The target is an anti-sigma B factor antagonist from an unclassified Streptomyces, and the sequence used may be one domain of it.

Target sequence: MTATPHPHQHQHSPSDERHAAVVTRTDDGDTVTIVVGGRLEWDDAALTVQLSDVDRVTIVDLRELTWADSALLNALLHAQRQLRRTDGHLILRGPLQPVVRRLFDLTGTASYFTFAEAGEDD

Starting binder, a nanobody: QVQLQESGGGLVQAGDSLRLSCTTSGSIFRLLTMGWFRQAPGEEREFGASITTGGSTNYADSVKGRFTISRDNAKNTVYLQMNSLKAEDTAVYYCAANFGRNGNWENDFAYWGQGTQVTVSS

Folding the sequences together gives this model.
């Protein structure tokens, strides 16, 4: 996973590679937080790499994810299996953008995961 | 594992007020629905109050009007303000938490503190 491809901070072209996901990880000692933004496609390993060694409560923040395919689900399911071995817990932070929510709904996988949102009164 | 730390318990007189506090990691607090439960000697643990991530509250009938649950996201703390205390309020009070806001989470809290004793003398 690399930073944006050029020092111009505004990415502006339709042919621009900004479609690649941006994945960042922070670790506060008790909890790992991984923020995923942009488009996560089947051939982008960035999320899988960031999840490869998680062993404690892990938040995957999907609020800025604008599109994903089954590679997202595969990465998350693998990480959940890994975390069960270490008594960790995978939490998916929303709210999800509509197309990403639809991926979970259409594949029937939403019930496999724990979803959480901050600051919502429903 | 999510760790919850209660404080503020003690011995008070009937009619007095007492405020309980519960803290957890700042990285996850805003994603948690928080609750207070209590257990008197020889009794089942019972629901007292809960507050969602958005601030919606729910109370057991036995404490409505006397107890107020609140949260301070800046301090990663949930409070239980207990007014007009009665001898029957004597119990160990437990802070509880879960992720998410679906109906299955209201009474199925996954994480629990060690409890704080409240004793109300008549």
């Amino acid at each position: 996973m690399t930073a944006t491809p050029h020092p111009h901070q505004h990415q502006h072209s339709p042919s621009d590679e900004r479609h690649a996901a941006v994945v960042t990880r922070t670790d506060d000692g008790d909890t790992v937080t991984i923020v995923v933004g942009g488009r996560l496609e089947w051939d982008d390993a960035a999320l899988t790499v960031q999840l490869s060694d998680v062993d404690r409560v892990t938040i995957v923040d999907l609020r800025e994810l604008t599109w994903a395919d089954s590679a997202l689900l595969n990465a998350l399911l693998h990480a959940q299996r890994q975390l069960r071995r270490t008594d960790g817990h995978l939490i998916l932070r929303g709210p999800l953008q509509p197309v990403v929510r639809r991926l979970f709904d259409l594949t029937g996988t939403a019930s496999y995961f724990t979803f959480a949102e901050a600051g919502e009164d429903d | 594992q999510v760790q919850l730390q209660e404080s503020g318990g003690g011995l008070v007189q009937a009619g007095d007020s007492l405020r309980l506090s519960c803290t957890t990691s700042g990285s996850i607090f805003r994603l948690l629905t928080m609750g207070w439960f209590r257990q008197a000697p020889g009794e089942e643990r019972e629901f007292g109050a809960s507050i969602t991530t958005g601030g919606s509250t729910n109370y057991a009938d036995s404490v409505k009007g006397r107890f107020t649950i609140s949260r301070d996201n800046a301090k990663n703390t949930v409070y239980l303000q207990m007014n007009s205390l009665k001898a029957e309020d004597t119990a160990v009070y437990y802070c509880a938490a879960n992720f998410g806001r679906n109906g299955n989470w209201e009474n199925d809290f996954a994480y629990w503190g060690q409890g704080t004793q409240v004793t109300v003398s008549s």

The structures described here, and the outcomes assigned to each design, were computed by predictive modelling and not measured as affinities at the bench. Residues are numbered sequentially along each chain, not by an antibody scheme.

The first trial combined S27K/L31W, both in the binder's first loop, CDR1. Ser27 had hydrogen-bonded to the target's Asp28, while Leu31 had packed against the target's Ile59, Arg93, Ala116, Glu117 and Ala118. For S27K/L31W, the predicted direction of binding to the target was upward, by a plain margin, and the pair became the parent sequence. Lys27 now lay against Asp28 and Asp30, with a backbone hydrogen bond to Asp30, and Trp31 reached Ile91 as well as Ile59, Arg93, Ala116 and Ala118. The whole pose shifted, and binder Arg101 lost its salt bridge with Glu117. The broader aromatic surface of Trp31 probably helped, though the trial did not separate the two substitutions.

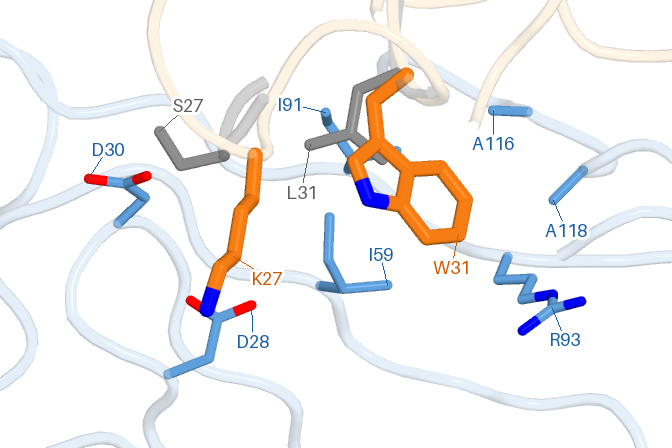
Close-up of S27K/L31W with the old binder laid onto the new pose: old side chains gray, new ones orange, and target residues, including Asp28, Asp30, Ile59, Ile91 and Arg93, blue. In every panel, a dashed line is a polar contact in that particular model; only those that persist from model to model count as bonds in the text.

The second trial made K27R/F99I. Lys27 held the contacts just described; Phe99, in the third loop, CDR3, packed on the target's Val57, His89 and Ile91. Bearing the K27R/F99I substitutions, the binder was predicted to bind the target far less strongly, and the parent sequence stayed as it was. The model settled on no reliable pose, so no new contacts can be described. Ile99 is greasy but lacks an aromatic ring, which may have mattered against this patch.

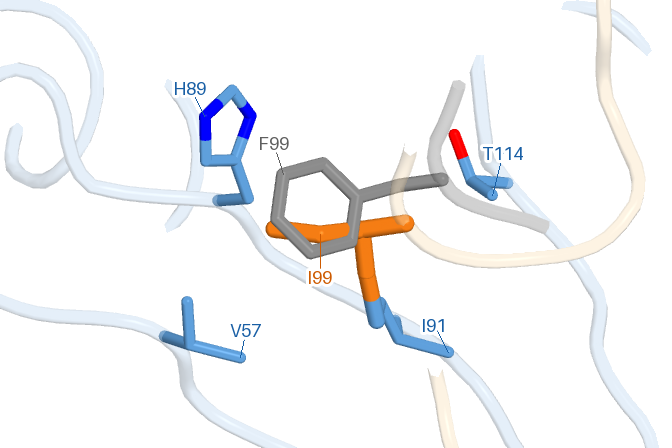
Close-up of F99I, with the target's Val57, His89, Ile91 and Thr114.

The third trial made G100R/Y111H, both in CDR3. Gly100 lay only lightly against the target's Thr114, Phe115 and Ala116, and Tyr111 had no steady contact in this parent. Relative to the parent sequence, G100R/Y111H greatly weakened the predicted association with the target, and it was not kept. Again the modelled pose could not be trusted. Arg100 put a long, charged side chain where there had been none, a plausible source of crowding, although Y111H changed at the same time.

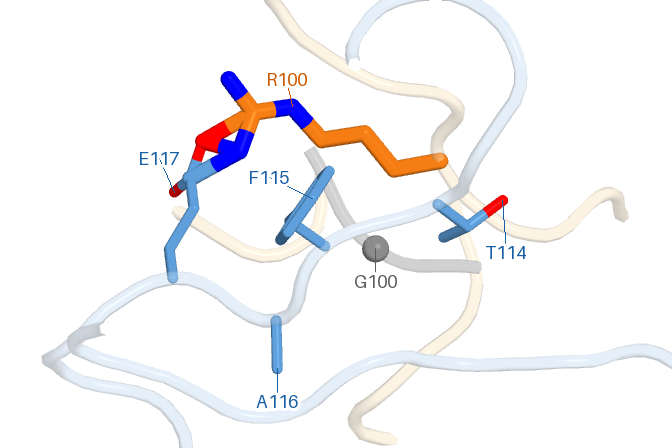
Close-up of G100R, with the target's Thr114, Phe115, Ala116 and Glu117.

The fourth trial made K27R/R101T. Lys27 still lay against Asp28 and Asp30, and Arg101 packed on the target's Phe115 while sharing a backbone-to-backbone hydrogen bond with it. With K27R/R101T, predicted binding improved plainly, and this became the parent sequence. Arg27 formed a salt bridge with Asp28, its side chain also hydrogen-bonded to that residue's backbone, and the backbone bond to Asp30 remained. Thr101 kept the backbone pairing with Phe115. A positive charge beside two acidic residues is a likely contributor, but the two changes were not tested apart.

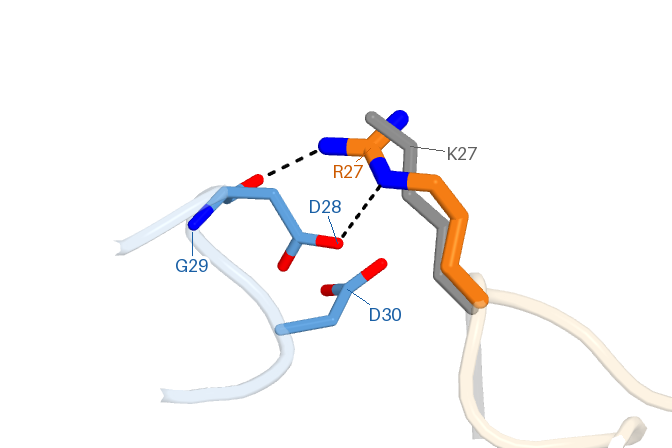
Close-up of K27R, with the target's Asp28, Gly29 and Asp30.

The fifth trial made R27S/W31L/G100L. It replaced Arg27, with its contacts to Asp28 and Asp30; Trp31, packed on Ile59, Ile91, Arg93 and Ala116; and Gly100, still only lightly in contact. For R27S/W31L/G100L, the predicted direction of binding was sharply downward, and the parent sequence was retained. No dependable pose emerged. Losing the broad Trp31 surface may have contributed, but three simultaneous changes leave the cause open.

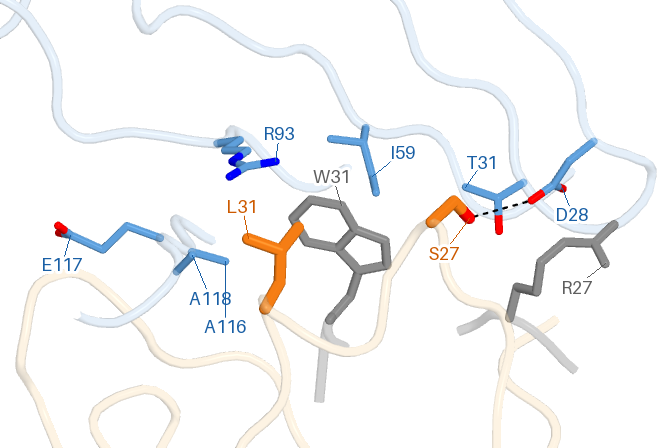
Close-up of R27S/W31L, with target residues including Asp28, Ile59, Arg93, Ala116 and Glu117.

The sixth trial made R27S/W31L alone, leaving Gly100 in place and replacing the same Arg27 and Trp31 contacts. Bearing these substitutions, the binder was again predicted to bind far less strongly, and the parent sequence stood. Here the contacts could be read: Ser27 made only faint contact with Asp28, Asp30 and Thr31, and Leu31 packed on Ile59 alone. Binder Arg30 also lost a salt bridge with the target's Asp122, while Asn73 gained a hydrogen bond to that residue. The smaller side chains probably covered too little of the target, and the loss did not need a change at Gly100.

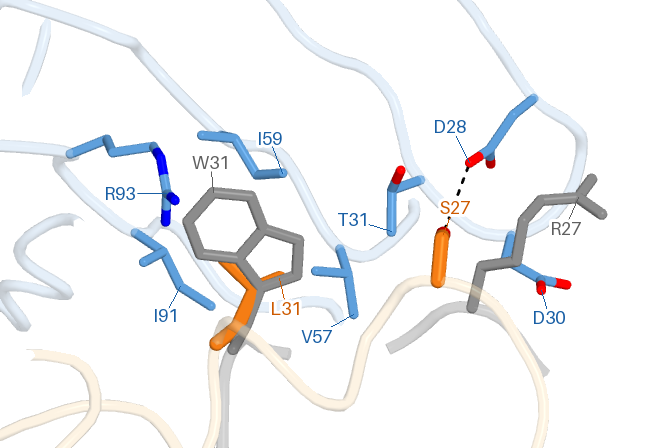
Close-up of R27S/W31L, with target residues including Asp28, Asp30, Val57, Ile59 and Ile91.

The seventh trial made G26S/F99W/G100R. Gly26 brushed Asp30, Phe99 packed on Val57, His89 and Ile91, and Gly100 lay lightly by Thr114, Phe115 and Ala116. Relative to the parent sequence, the triple substitution greatly weakened the predicted association, and it was set aside. The pose was unreliable. Trp99 kept an aromatic ring but a bulkier one, and Arg100 added further bulk; either could have crowded the site.

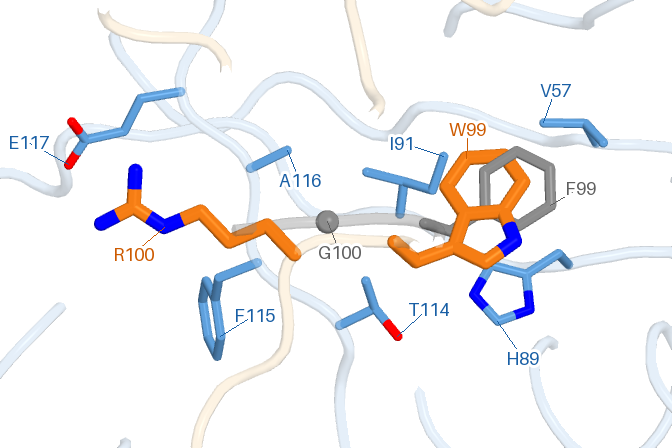
Close-up of F99W/G100R, with target residues including Val57, His89, Ile91, Phe115 and Glu117.

The eighth trial made R27T/G54I/T101N. Arg27 held Asp28 and Asp30; Gly54, in the second loop, CDR2, shared a backbone-to-backbone hydrogen bond with the target's Glu117; Thr101 did the same with Phe115. With R27T/G54I/T101N, predicted binding held about steady, and the parent sequence was unchanged. Thr27 kept a hydrogen bond to Asp28 and a backbone one to Asp30, Ile54 packed on Glu117, and Asn101 preserved the pairing with Phe115. Arg30's salt bridge with Asp122 and Tyr111's hydrogen bond to His89 disappeared. A small polar residue at position 27 could evidently still serve the acidic patch in the model.

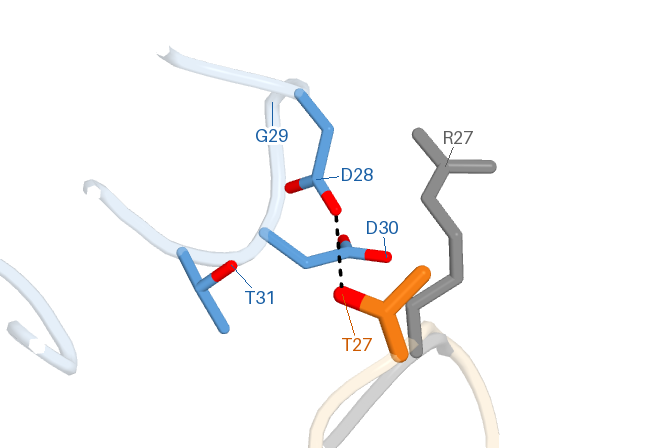
Close-up of R27T, with the target's Asp28, Gly29, Asp30 and Thr31.

The ninth trial made R30T/F99R. Arg30 formed a salt bridge with Asp122, despite lying near the like-charged Arg93 of the target, and Phe99 packed on Val57, His89 and Ile91. For R30T/F99R, the predicted direction of binding was steeply downward, and the parent sequence remained. No firm pose was found. Placing a charged Arg99 against a patch containing Val57 and Ile91 is a likely liability, though R30T was changed too.

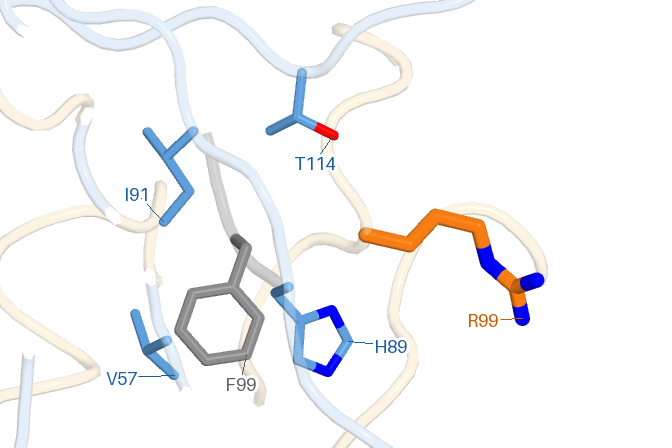
Close-up of F99R, the variant laid onto the earlier design's pose, with the target's Val57, His89, Ile91 and Thr114.

The tenth trial made R30V/T53Y/T101E. Arg30 paired with Asp122; Thr53, in CDR2, packed on Ala116 and hydrogen-bonded to the backbone of Glu117; Thr101 paired with Phe115 through its backbone. Bearing the three substitutions, the binder was predicted to bind much less strongly, and the parent sequence was kept. The pose was not dependable. Val30 cannot pair with Asp122, but the eighth trial lost that salt bridge without a clear penalty, so this alone is a weak explanation.

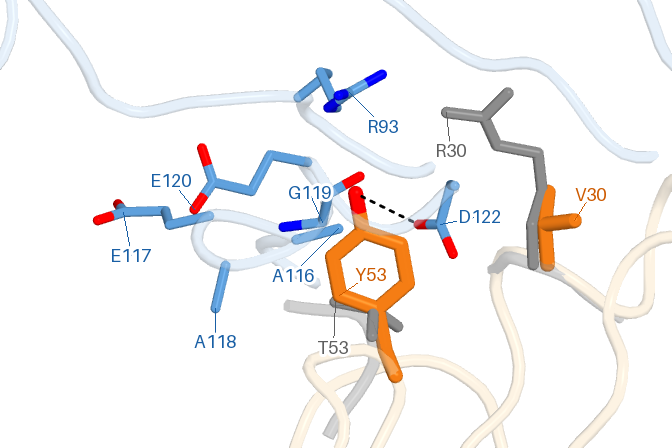
Close-up of R30V/T53Y, with target residues including Arg93, Ala116, Glu117, Gly119 and Asp122.

The eleventh trial made R30Y/T101F, replacing the same Arg30 salt bridge and the same Thr101 backbone pairing. Relative to the parent sequence, R30Y/T101F greatly weakened the predicted association, and it was not adopted. Tyr30 packed on Gly119 and its side chain hydrogen-bonded to that residue's backbone, while Phe101 kept its pairing and packed on Phe115. Thr53 lost its packing on Ala116, and Gly54 its bond to Glu117. These modest losses do not fully explain so large a drop.

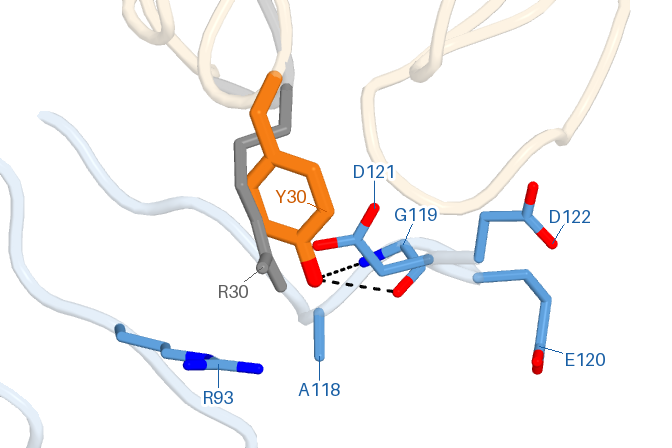
Close-up of R30Y, with target residues including Arg93, Gly119, Glu120, Asp121 and Asp122.

The twelfth trial made R27S/W31L/G54R, replacing the Arg27 and Trp31 contacts and Gly54's backbone bond to Glu117. With R27S/W31L/G54R, predicted binding weakened plainly, and the parent sequence stayed. Ser27 hydrogen-bonded to Asp28, and Leu31 packed on Ile59, Arg93, Ala116, Glu117 and Ala118, but not Ile91. Arg54 came only lightly near Glu117 and Gly119. The smaller Leu31 side chain is again a plausible weakness, though not an isolated one.

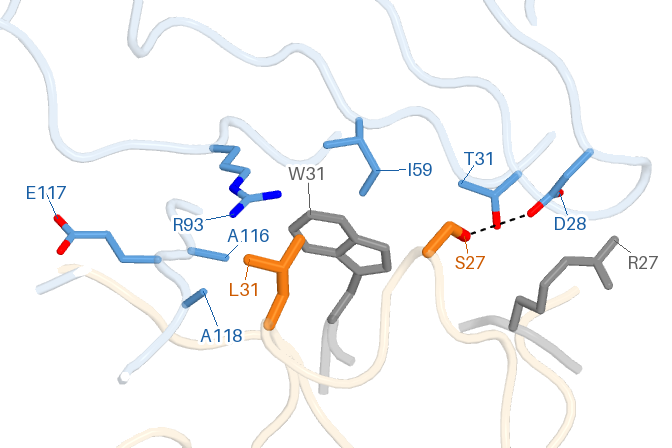
Close-up of R27S/W31L, with target residues including Asp28, Ile59, Arg93, Ala116 and Ala118.

The thirteenth trial made W31Y/G54W, at Trp31's packing site and at Gly54. For W31Y/G54W, the predicted direction of binding was strongly downward, and the parent sequence was retained. The model gave no trustworthy pose. Tyr31 is aromatic but smaller than Trp31, while Trp54 is far larger than Gly54; the trial cannot say which mattered.

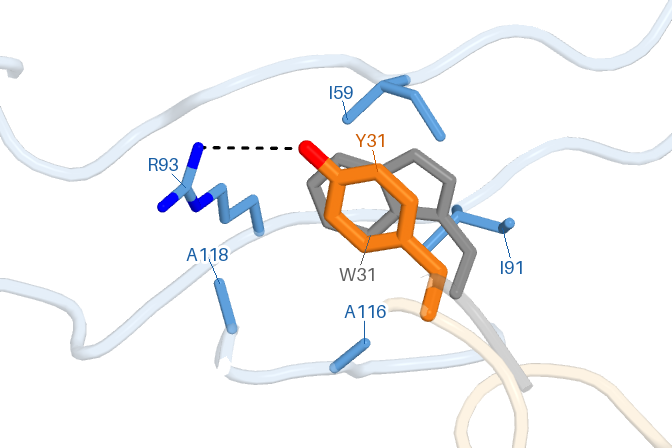
Close-up of W31Y, with the target's Ile59, Ile91, Arg93, Ala116 and Ala118.

The fourteenth trial made G100D/Y111L. Gly100 lay lightly against Thr114, Phe115 and Ala116, and Tyr111 now hydrogen-bonded to His89. Bearing G100D/Y111L, the binder was predicted to bind far less strongly, and the parent sequence held. No clear pose resulted. Any side chain at position 100 may be hard to accommodate, but Tyr111 changed here as well.

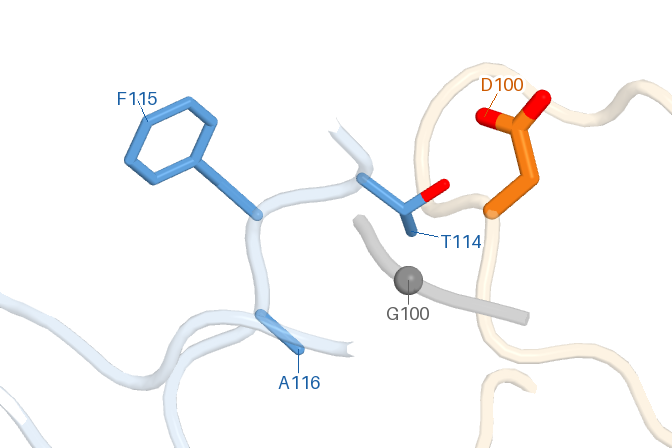
Close-up of G100D, with the target's Thr114, Phe115 and Ala116.

The fifteenth trial made R27S/F99Y/T101D. Arg27 held Asp28 and Asp30, Phe99 packed on Val57, His89 and Ile91, and Thr101 paired with Phe115. Relative to the parent sequence, R27S/F99Y/T101D plainly strengthened the predicted association, and it became the new parent. Ser27 kept a hydrogen bond to Asp28 and a backbone one to Asp30, and Tyr99 packed on the same three residues as before. Asp101 kept the pairing with Phe115 and added a side-chain hydrogen bond to the backbone of Glu117; Thr53 gained one to the backbone of Ala118. The added polar contacts probably outweighed the lost Arg27 salt bridge.

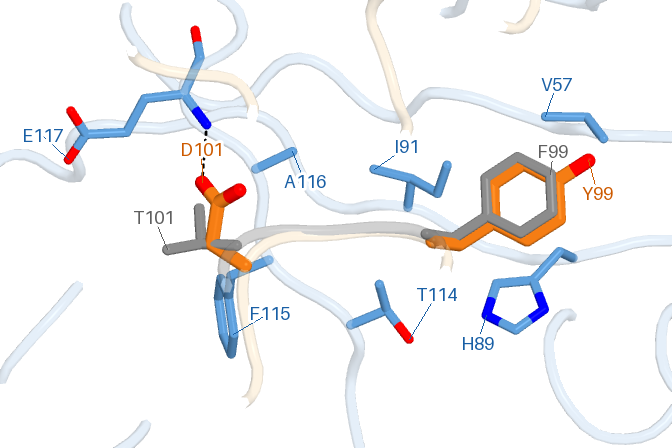
Close-up of F99Y/T101D, with target residues including Val57, His89, Ile91, Phe115 and Glu117.

The sixteenth trial made Y99F/G100A. Tyr99 packed on Val57, His89 and Ile91, and Gly100 remained in light contact with Thr114, Phe115 and Ala116. With Y99F/G100A, predicted binding weakened greatly, and the parent sequence was kept. Phe99 packed on the same three residues, Ala100 lightly touched Thr114 alone, and Thr53 lost its bond to Ala118's backbone. The contacts hardly explain the size of the drop. Since Phe99 had served in earlier parents, G100A is a reasonable suspect, but not a proven one.

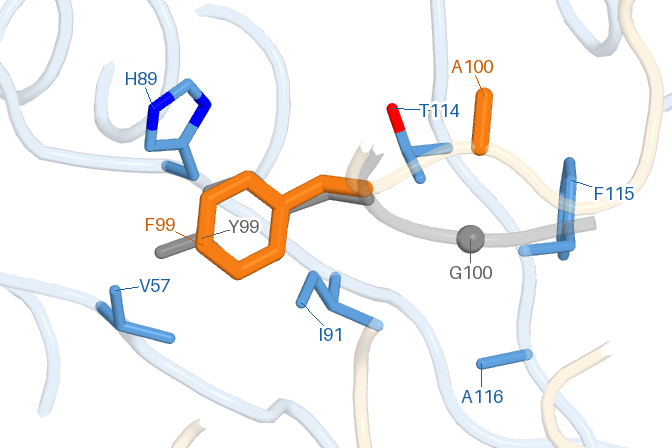
Close-up of Y99F/G100A, with target residues including Val57, His89, Ile91, Thr114 and Phe115.

The best design overall was therefore the one from the fifteenth trial, predicted to bind far more strongly than the starting binder. It differs from the start by L31W, F99Y and R101D; position 27 had returned to serine.

Final binder sequence: QVQLQESGGGLVQAGDSLRLSCTTSGSIFRWLTMGWFRQAPGEEREFGASITTGGSTNYADSVKGRFTISRDNAKNTVYLQMNSLKAEDTAVYYCAANYGDNGNWENDFAYWGQGTQVTVSS

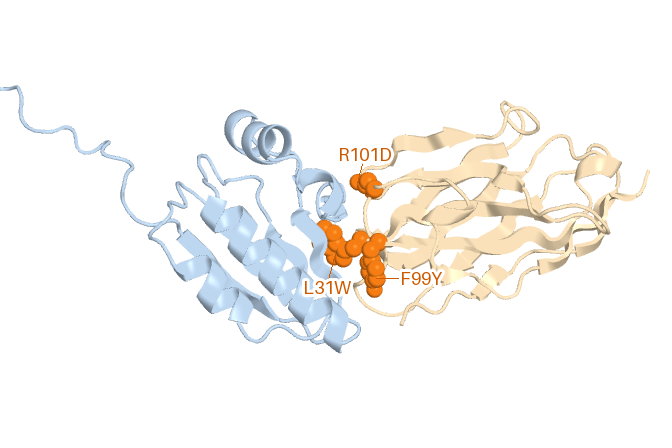
The whole final complex, target pale blue and binder pale orange, with the side chains that differ from the start as orange spheres.

For this target, the predictions favor a large aromatic at position 31, where Trp31 spans Ile59, Ile91, Arg93, Ala116 and Ala118; every replacement of it fared worse, always in company. Position 99 favors Tyr or Phe over Val57, His89 and Ile91, while Ile, Arg and Trp appeared only in losing combinations. Position 27 needs a residue able to hydrogen-bond near Asp28 and Asp30, and a positive charge is optional. Position 101 suits a short polar side chain such as Asp or Thr, with its backbone paired to Phe115. Thr53 is worth keeping for its bonds to the backbone of Glu117 and Ala118, as is Arg30 beside the acidic Asp121 and Asp122, though neither was tested alone. The clearest caution is Gly100: Arg, Leu, Asp and Ala there all accompanied large predicted losses, so it is best left as glycine, even though no trial isolated it.